# Recognition of a PilT domain protein by a nanobody

A surface that mixes hydrocarbon with charge makes conflicting demands on a binder. Its nonpolar groups reward close covering, while its charged groups give up water at a cost unless a polar partner is supplied. The site studied here, on a PilT domain protein from Terriglobia, was such a surface, with aromatic and aliphatic side chains lying among arginines and carboxylates on helices and adjoining loops.

Target sequence: MSGPFVLDASLTLSWAFDDEAAPFAVHILRSLETVHAVAPALWPFEVASVLAVAERRGRINTGQQAEFLERLRMLPILIENRPAAWLAQQILPLARRYRLSGYDAAYLELAIREALPLATLDGDLRVAAIEAGVPLIDAQL

Starting nanobody: QVQLVESGGGLVQAGGSLRLSCAASGSLSEYLEVGWYRQAPGKQRELVAAINFLASAVYADSVKGRFTLSRDNAKNTVYLQMNSLKPEDTAVYYCNVFTGVSYWGQGTQVTVSS

Structure prediction before any mutation:
């Protein structure tokens, strides 16, 4: 992997929890040793939301959350930030066209606008990326 | 700095079993990922198995159902139970931890004879 990529929250959270594409997730995590990721401003809210739910369900305790968040802070994940109303205007047509949630469409929009490949475990987002001509990170282990 | 000590490698007949151990100098609960990689002669190093932050295990397709990765947080040790070994499993097995930077053990040889 030679350059930056768009990182979604589902892939990020797979580093803490079980997931179906785990060899791929390991590859992406290790790539951050040498490249950086970009994520929309939504990303930290999604991460925090999932961790809060996981805590209520007994999957993680507060000490483990603190450790995981501290490790994420050390990774080169850069948050891209734009005026909210402008960004919503860019996202809505993509959500409509590709039948995505606004959250998923935000990742697709960033990948398109910055001409970056997308790393995601979300099936709907992967299909949309292919249809939109956005390269997907495809890892061989 | 993280220090890793691997053990448990050796020579075994096909169909046999081995258990690899990797003791880490720091707490396993502080690592994003802990696992095992292997490298056969003339091949690139490849993932065998890894445990993510909360003890979920990930396996390469070639070892699923035969290898089991586990950890003992009290001993800061991760184990790789290798069953139904095949000659193609012959390689140097490396323990690895990831904190944002990779730390590697020196490797332990596993040789599976036919």
């Amino acid at each position: 992997m030679s350059g930056p990529f768009v990182l979604d929250a589902s892939l990020t959270l797979s580093w803490a929890f079980d997931d179906e594409a785990a060899p791929f997730a390991v590859h992406i995590l290790r790539s951050l040793e040498t490249v950086h990721a970009v994520a929309p401003a939504l990303w930290p809210f999604e991460v925090a939301s999932v961790l809060a739910v996981a805590e209520r369900r007994g999957r993680i305790n507060t000490g483990q959350q603190a450790e995981f968040l501290e490790r994420l802070r050390m990774l080169p994940i850069l948050i891209e930030n734009r005026p909210a109303a402008w960004l919503a205007q860019q996202i809505l047509p993509l959500a409509r066209r590709y039948r995505l949630s606004g959250y998923d469409a935000a990742y697709l929009e960033l990948a398109i606008r910055e001409a970056l490949p997308l790393a995601t475990l979300d099936g709907d987002l992967r299909v949309a990326a292919i249809e939109a001509g956005v390269p997907l990170i495809d890892a061989q282990l | 700095q993280v220090q890793l000590v691997e053990s448990g490698g050796g020579l075994v007949q096909a169909g046999g079993s081995l258990r690899l151990s990797c003791a880490a100098s720091g707490s396993l609960s502080e690592y994003l990922e802990v696992g095992w990689y292997r490298q056969a002669p003339g091949k690139q190093r490849e993932l065998v198995a890894a445990i993510n932050f909360l003890a979920s295990a990930v396996y390469a397709d070639s070892v699923k159902g035969r290898f089991t990765l586990s950890r003992d947080n009290a001993k800061n040790t991760v184990y790789l139970q290798m069953n139904s070994l095949k000659p193609e499993d012959t390689a140097v097995y490396y323990c690895n931890v990831f904190t944002g930077v990779s730390y590697w053990g020196q490797g332990t040889q596993v040789t599976v004879s036919s």

All structures and binding effects described here came from computational prediction, not from experiment. Residues are numbered sequentially along each chain, without an antibody numbering scheme. Each mutant was built on, and compared with, the best design so far, called the baseline.

## E33L

The binder's Glu33, in CDR1, lay against the target's Val26 and Leu29. With E33L, predicted affinity improved. Leucine kept those contacts and also reached the target's Arg30. A hydrocarbon side chain probably suited this nonpolar patch better than a carboxylate that had to shed water. The mutant became the baseline.

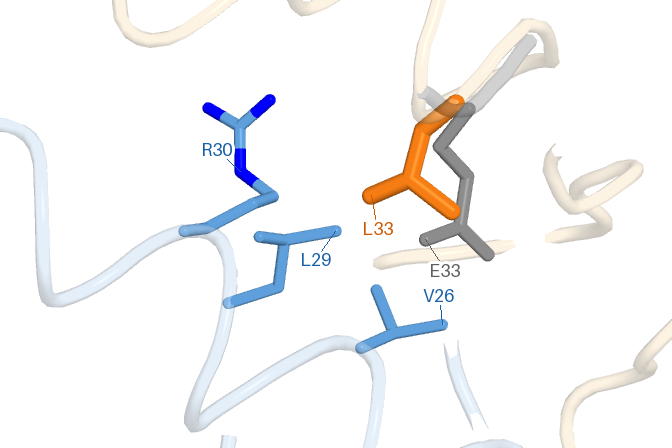
E33L beside target Val26, Leu29 and Arg30, with the old side chain gray, the new one orange and target residues blue. In every panel, a dashed line is a polar contact in that particular model; the text goes by what most predictions agree on, which may be fewer bonds.

## F53R

Phe53, in the binder's CDR2, rested against target Ala16, Gln64, Glu67 and Phe68, and its backbone hydrogen-bonded to that of Trp15. The computed verdict on F53R was much weaker binding. No reliable pose emerged. Arginine presumably could not replace the ring's fit against Ala16 and Phe68, even with Glu67 nearby as a possible partner.

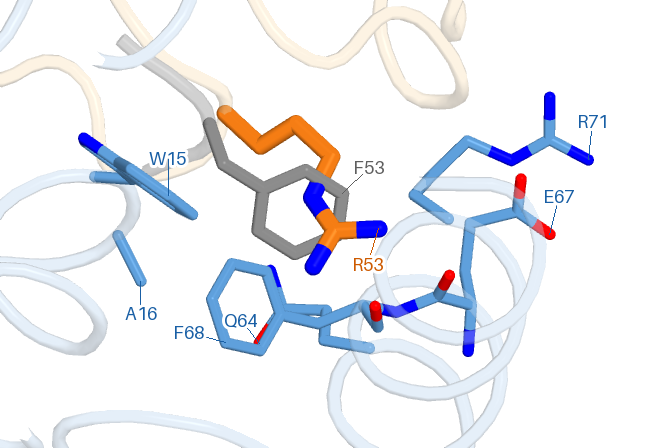
F53R laid onto the earlier design's pose, with target Trp15, Ala16, Gln64, Glu67, Phe68 and Arg71.

## E30Y, F98E and S102R

In CDR1, the binder's Glu30 sat near the like-charged target Glu67. In CDR3, Phe98 covered target Leu29, Arg30 and Glu33, while Ser102 hydrogen-bonded to the latter two. The mutant was predicted to bind far less strongly than the baseline, and it could not be placed with confidence. Exchanging a ring for a charge, or crowding the serine's position, may have been responsible.

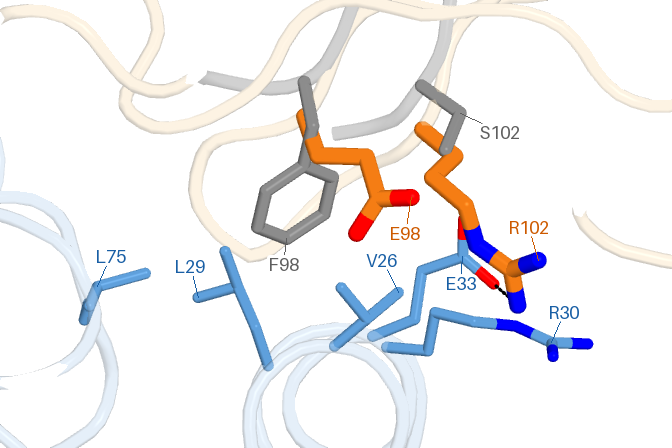
F98E and S102R with target Val26, Leu29, Arg30, Glu33 and Leu75.

## F98Y and S102R

The binder's Phe98 and Ser102, which both met target Arg30 and Glu33, were next replaced with tyrosine and arginine. Modelled affinity slipped sharply, again without a dependable pose. Keeping a ring at 98 was therefore insufficient. Arg102 might have been repelled by target Arg30, although the tyrosine hydroxyl could also have interfered.

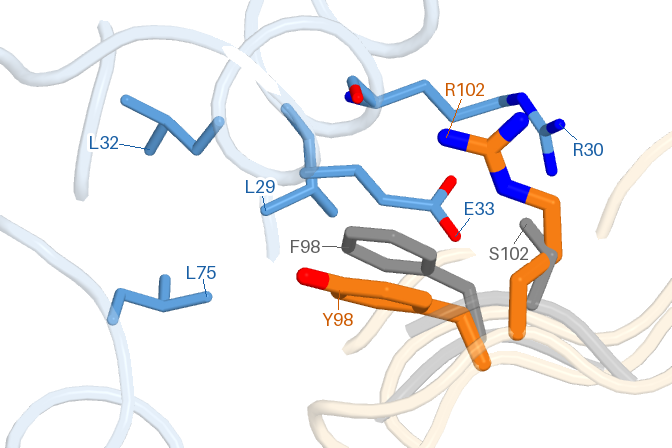
F98Y and S102R laid onto the earlier design's pose, with target Leu29, Arg30, Leu32, Glu33 and Leu75.

## L33F and N52D

The binder's Leu33 touched target Val26, Leu29 and Arg30, while Asn52 in CDR2 lay against Trp15 and hydrogen-bonded to the Ser14 backbone. In predicted binding, this pair made the nanobody far inferior to the baseline. The complex was left undefined. Phenylalanine may have been too bulky, and aspartate lacks the amide hydrogens that asparagine can donate to a carbonyl.

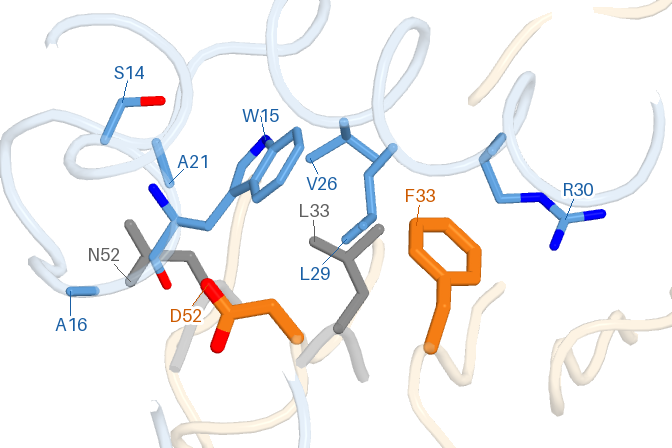
L33F and N52D with target Ser14, Trp15, Ala16, Val26, Leu29 and Arg30.

## E30A, S56G and T99L

The binder's Glu30 still adjoined target Glu67. Ser56 in CDR2 only grazed target Phe17 and Asp19, and Thr99 in CDR3 grazed Arg71. With all three replaced, computed affinity improved greatly.

Ala30 made a backbone hydrogen bond to target Arg71, Leu99 settled against Arg71 and Met74, and Gly56 stayed peripheral. Framework Leu47 lost contact with target Val26. Relief of charge repulsion and added nonpolar contact were both plausible causes, but their contributions could not be separated. This mutant became the baseline.

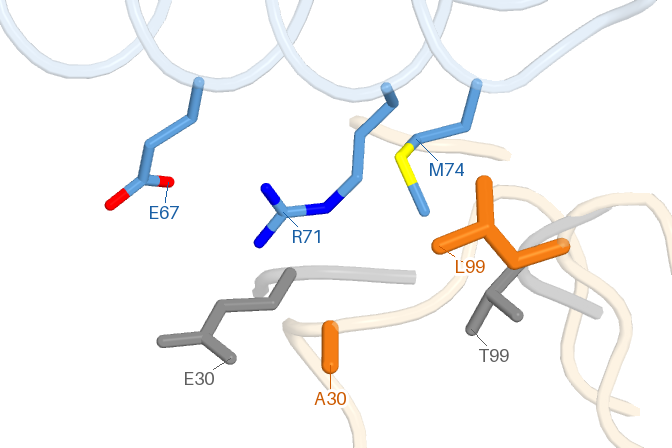
E30A and T99L with target Glu67, Arg71 and Met74.

## G100P

Gly100, in the binder's CDR3, brushed target Leu32, Glu33 and Leu75. For G100P, the predicted verdict was far poorer binding. Proline reached target Met74, and binder Leu47 gained contact with Pro23 and Val26, but binder Asn52 lost its bond to the Ser14 backbone. Proline restricts backbone geometry, so it may have distorted the loop and shifted the whole nanobody.

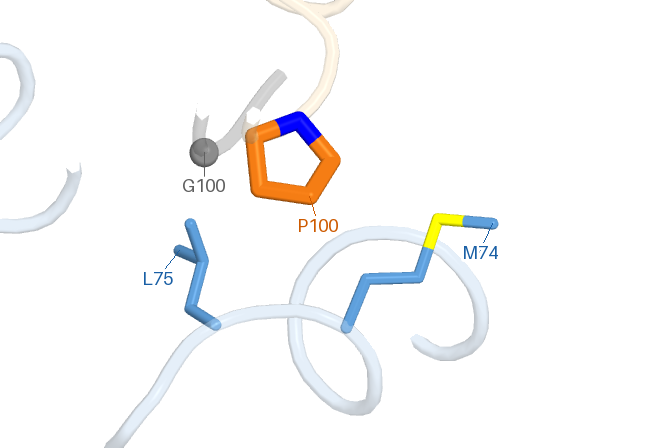
G100P with target Met74 and Leu75.

## A55G and V58A

In the binder's CDR2, Ala55 skimmed target Asp18, and Val58 lay across Ala21, Ala22, Pro23 and Val26. The doubly trimmed mutant was expected to bind more strongly than the baseline. Gly55 remained marginal, and Ala58 kept all but the Val26 contact, which binder Leu47 regained. Less bulk or a more flexible turn may have let the loop seat better. Both substitutions were carried forward.

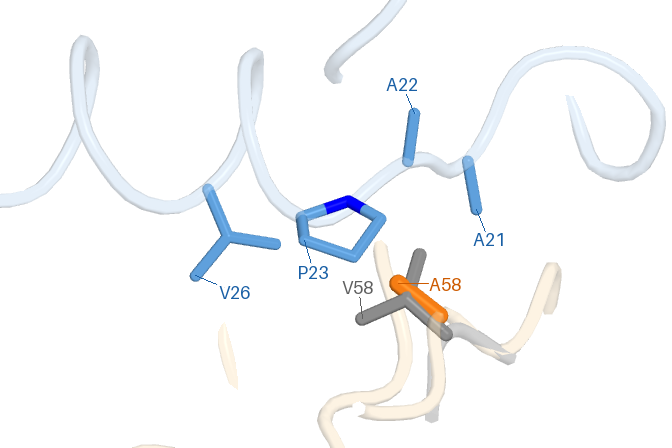
V58A with target Ala21, Ala22, Pro23 and Val26.

## Y31D, A58V and N96I

The binder's Tyr31 (CDR1) and Asn96 (CDR3) made glancing contact with target Arg71 and Arg30 respectively, and Ala58 faced Ala21 through Pro23. Where these three were substituted, predicted affinity fell steeply. The nanobody adopted a different pose, with Val58 against target Met74 and Leu75, Ile96 just reaching His36, and Asp31 without a steady partner. The original arrangement was apparently destabilized, by which substitution was unclear.

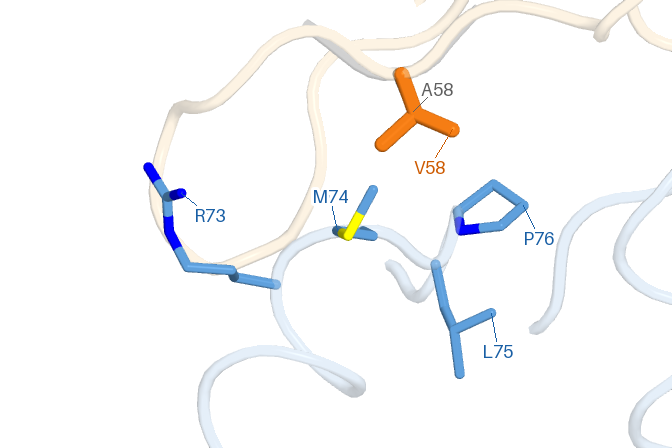
A58V with the old binder laid onto the new pose, beside target Arg73, Met74, Leu75 and Pro76.

## A58H, F98Y and S102D

The binder's Ala58 sat on the target's Ala21 to Pro23 stretch, and Phe98 and Ser102 flanked target Arg30 and Glu33. As modelled, these substitutions made binding far inferior to the baseline's. No credible pose was found. Aspartate could have been repelled by target Glu33, though histidine's bulk and the recurring Tyr98 were also suspects.

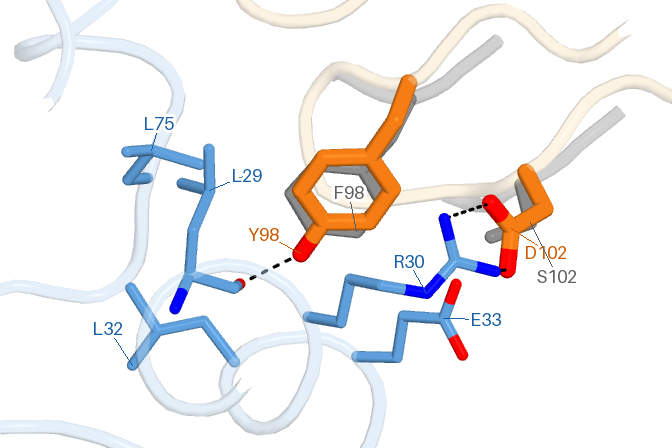
F98Y and S102D with target Leu29, Arg30, Leu32, Glu33 and Leu75.

## F53W, N96Q and V101I

The binder's Phe53 occupied its site by target Ala16 and Phe68, while Asn96 and Val101 in CDR3 just met target Arg30 and Glu33 respectively. Predicted affinity for this mutant worsened greatly.

Trp53 kept the old contacts and added target Arg71, and Gln96 and Ile101 stayed marginal. New polar links included a salt bridge from binder Lys64 to target Glu20, but binder Leu54 lost Gln64 and binder Ala58 lost Ala22. The larger ring may have displaced CDR2, though the contacts hardly explained so large a loss.

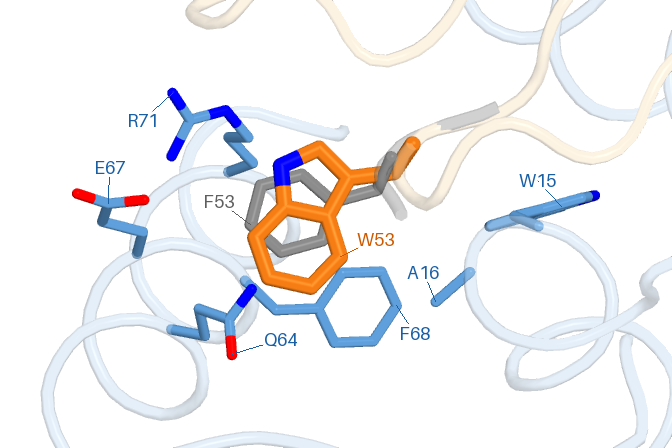
F53W with target Trp15, Ala16, Gln64, Glu67, Phe68 and Arg71.

## L33E and F53Y

The binder's Leu33, on target Val26, Leu29 and Arg30, reverted to glutamate, and Phe53, by target Ala16 and Phe68, became tyrosine. The computed verdict was weaker binding. Tyr53 gained hydrogen bonds to target Glu67 and the Gln64 backbone, while Glu33 retained only Arg30. Given the earlier result at 33, the lost nonpolar contact probably outweighed any benefit from the hydroxyl.

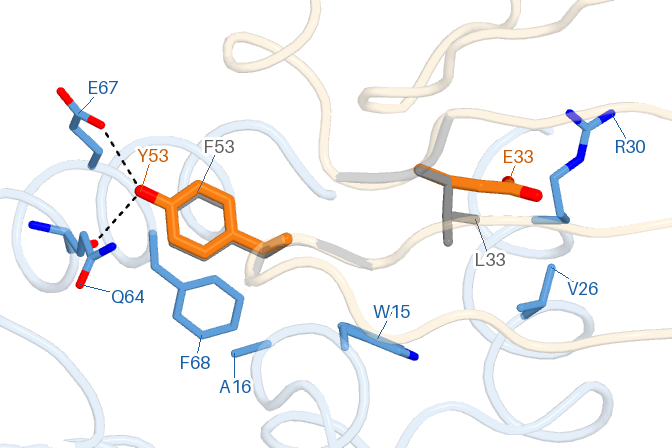
L33E and F53Y with target Trp15, Ala16, Val26, Arg30, Gln64, Glu67 and Phe68.

## L54F, A57H and Y59E

In the binder's CDR2, Leu54 nestled among target Ala16, Phe17, Ile60 and Gln64, with a backbone bond to Ala16. Ala57 and Tyr59 grazed target Ala21 and Pro23 respectively. The mutant seemed, by prediction, to bind much less strongly than the baseline. Phe54 additionally reached target Phe68, but binder Phe53 lost Ala16 and Gln64, suggesting that the neighboring rings competed for room. His57 and Glu59 remained peripheral.

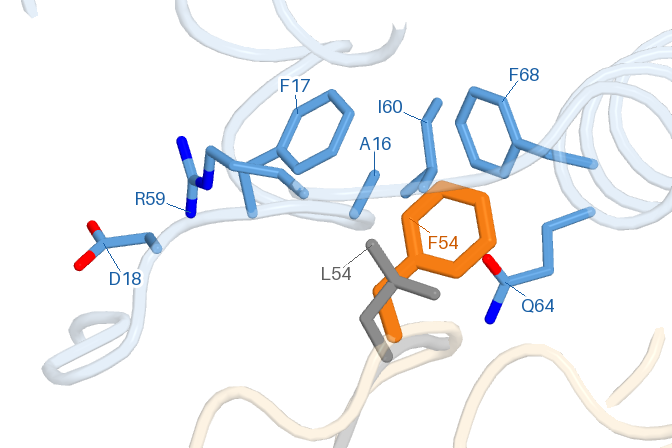
L54F with target Ala16, Phe17, Ile60, Gln64 and Phe68.

## S29Q, N52K and F53H

Ser29, in the binder's CDR1, skirted target Arg71. Asn52 bonded to the backbone of target Ser14 and Phe17, and Phe53 lay by Ala16 and Phe68. With these replaced, computed affinity dropped heavily. Gln29 gained a backbone bond to Arg71 and Lys52 preserved the asparagine's contacts, but His53 touched only Arg71, and binder Leu54 lost target Phe17. Vacating the phenylalanine's site was the likeliest cause.

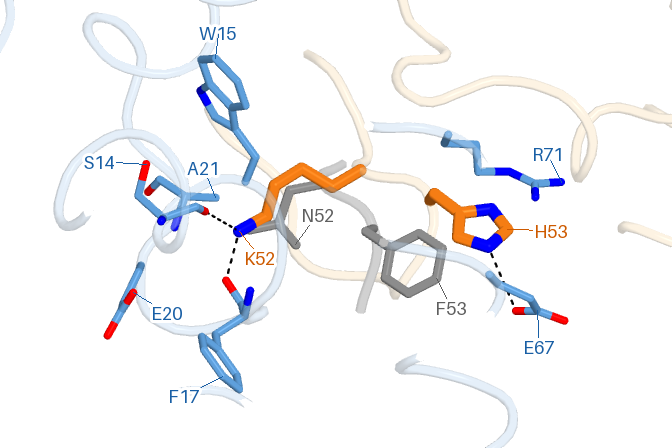
N52K and F53H with target Ser14, Trp15, Phe17, Glu67 and Arg71.

## Y59L

The binder's Tyr59 made only fleeting contact with target Pro23. In terms of predicted binding, Y59L left the nanobody about on par with the baseline. Leucine was equally remote, so the ring probably contributed little to the interface. The baseline was retained.

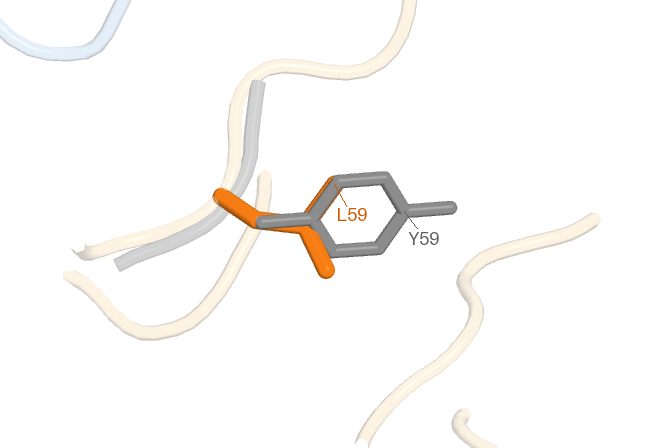
Y59L, with no target residue close enough to be drawn.

## N52L, G56S and A58V

The binder's Asn52 bonded to the target backbone at Ser14 and Phe17, Gly56 brushed Asp18 and Ala21, and Ala58 covered Ala21 through Pro23. Modelled affinity worsened markedly. Leu52 still touched target Trp15 but could not form the side-chain hydrogen bonds, and binder Leu54 lost its backbone bond to Ala16. Ser56 stayed marginal, and Val58 exchanged target Ala21 for Val26. Losing polar anchorage probably compounded the return of larger side chains.

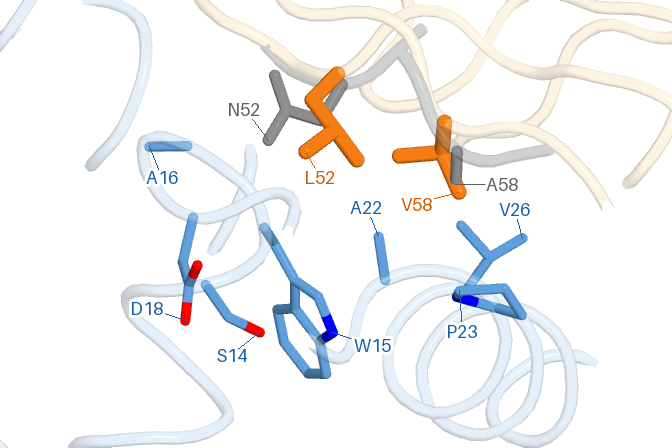
N52L and A58V with target Ser14, Trp15, Ala16, Ala22, Pro23 and Val26.

## L54V, A58L and L99V

The binder's Leu54 reached target Ile60 and Gln64, Ala58 lay on Ala21 through Pro23, and Leu99 spanned Arg71 and Met74. The predicted verdict was substantially weaker binding. Val54 lost Ile60, Gln64 and the backbone bond to Ala16, and Val99 lost Met74. Leu58 took over target Val26 from binder Leu47, and binder Asn52 traded Ser14 and Trp15 for Asp18. The valines were probably too short, and the leucine perhaps too large.

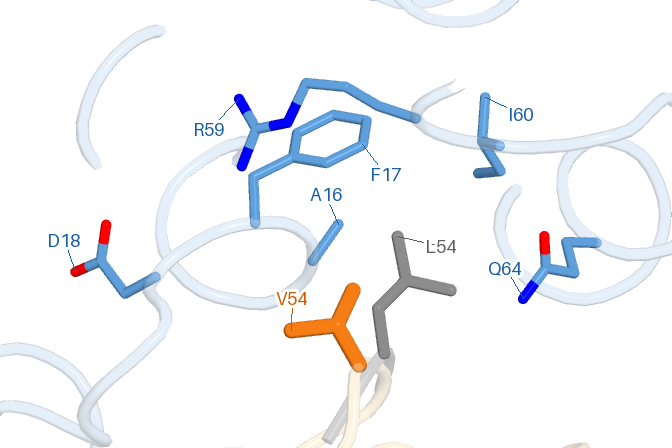
L54V with target Ala16, Phe17, Ile60 and Gln64.

## G56N, A57V and S102H

The binder's Gly56 and Ala57 lay at the margin near target Ala21, while Ser102 hydrogen-bonded to target Arg30 and Glu33. This mutant was expected to bind far less strongly than the baseline. It yielded no trustworthy pose. Histidine may have disrupted the serine's bonds, or the larger CDR2 residues may have strained their turn.

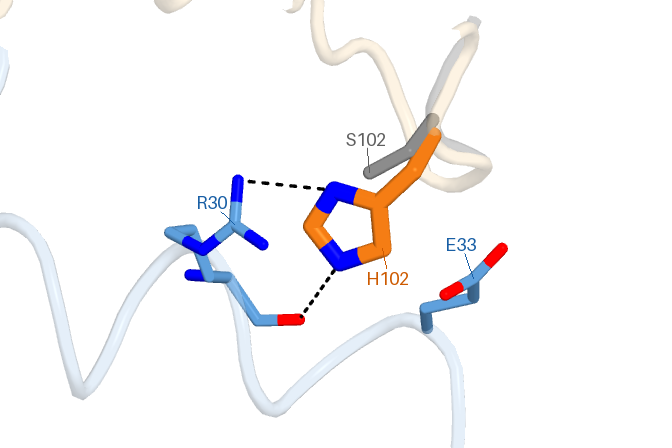
S102H with target Arg30 and Glu33.

## The resulting design

The best design was the baseline established by A55G and V58A, which also carried E30A, E33L, S56G and T99L. It was predicted to bind far better than the starting nanobody, through a confidently modelled interface.

Final sequence: QVQLVESGGGLVQAGGSLRLSCAASGSLSAYLLVGWYRQAPGKQRELVAAINFLGGAAYADSVKGRFTLSRDNAKNTVYLQMNSLKPEDTAVYYCNVFLGVSYWGQGTQVTVSS

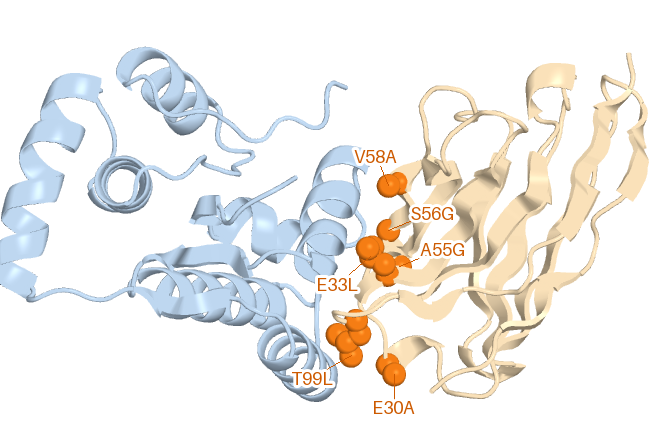
The whole final complex, target pale blue and binder pale orange, with side chains that differ from the start as orange spheres.

## What the target asked of a binder

The predictions favored close-fitting nonpolar side chains over most of the site. Binder Leu32, Leu33, Leu47 and Phe98 covered the surface formed by target Pro23, Val26, Leu29 and Leu75. Phe53 and Leu54 occupied the region around target Ala16, Phe17, Ile60 and Phe68, and Leu99 extended the cover to Met74.

Polar groups were favored where they had definite partners: binder Asn52 with the target backbone, and Tyr37 and Ser102 with target Arg30, the serine also engaging Glu33. Every mutant that replaced Asn52, Phe98 or Ser102 was predicted to bind much worse, although each carried other substitutions too. Small residues at binder positions 30, 55, 56 and 58 accompanied the predicted gains, again only in combination.

The predictions argued most directly against glutamate at binder position 33, arginine at 53 and proline at 100. More tentatively, they discouraged an acid at 30 beside target Glu67, and extra bulk in CDR2, where new contacts often came at a neighbor's expense.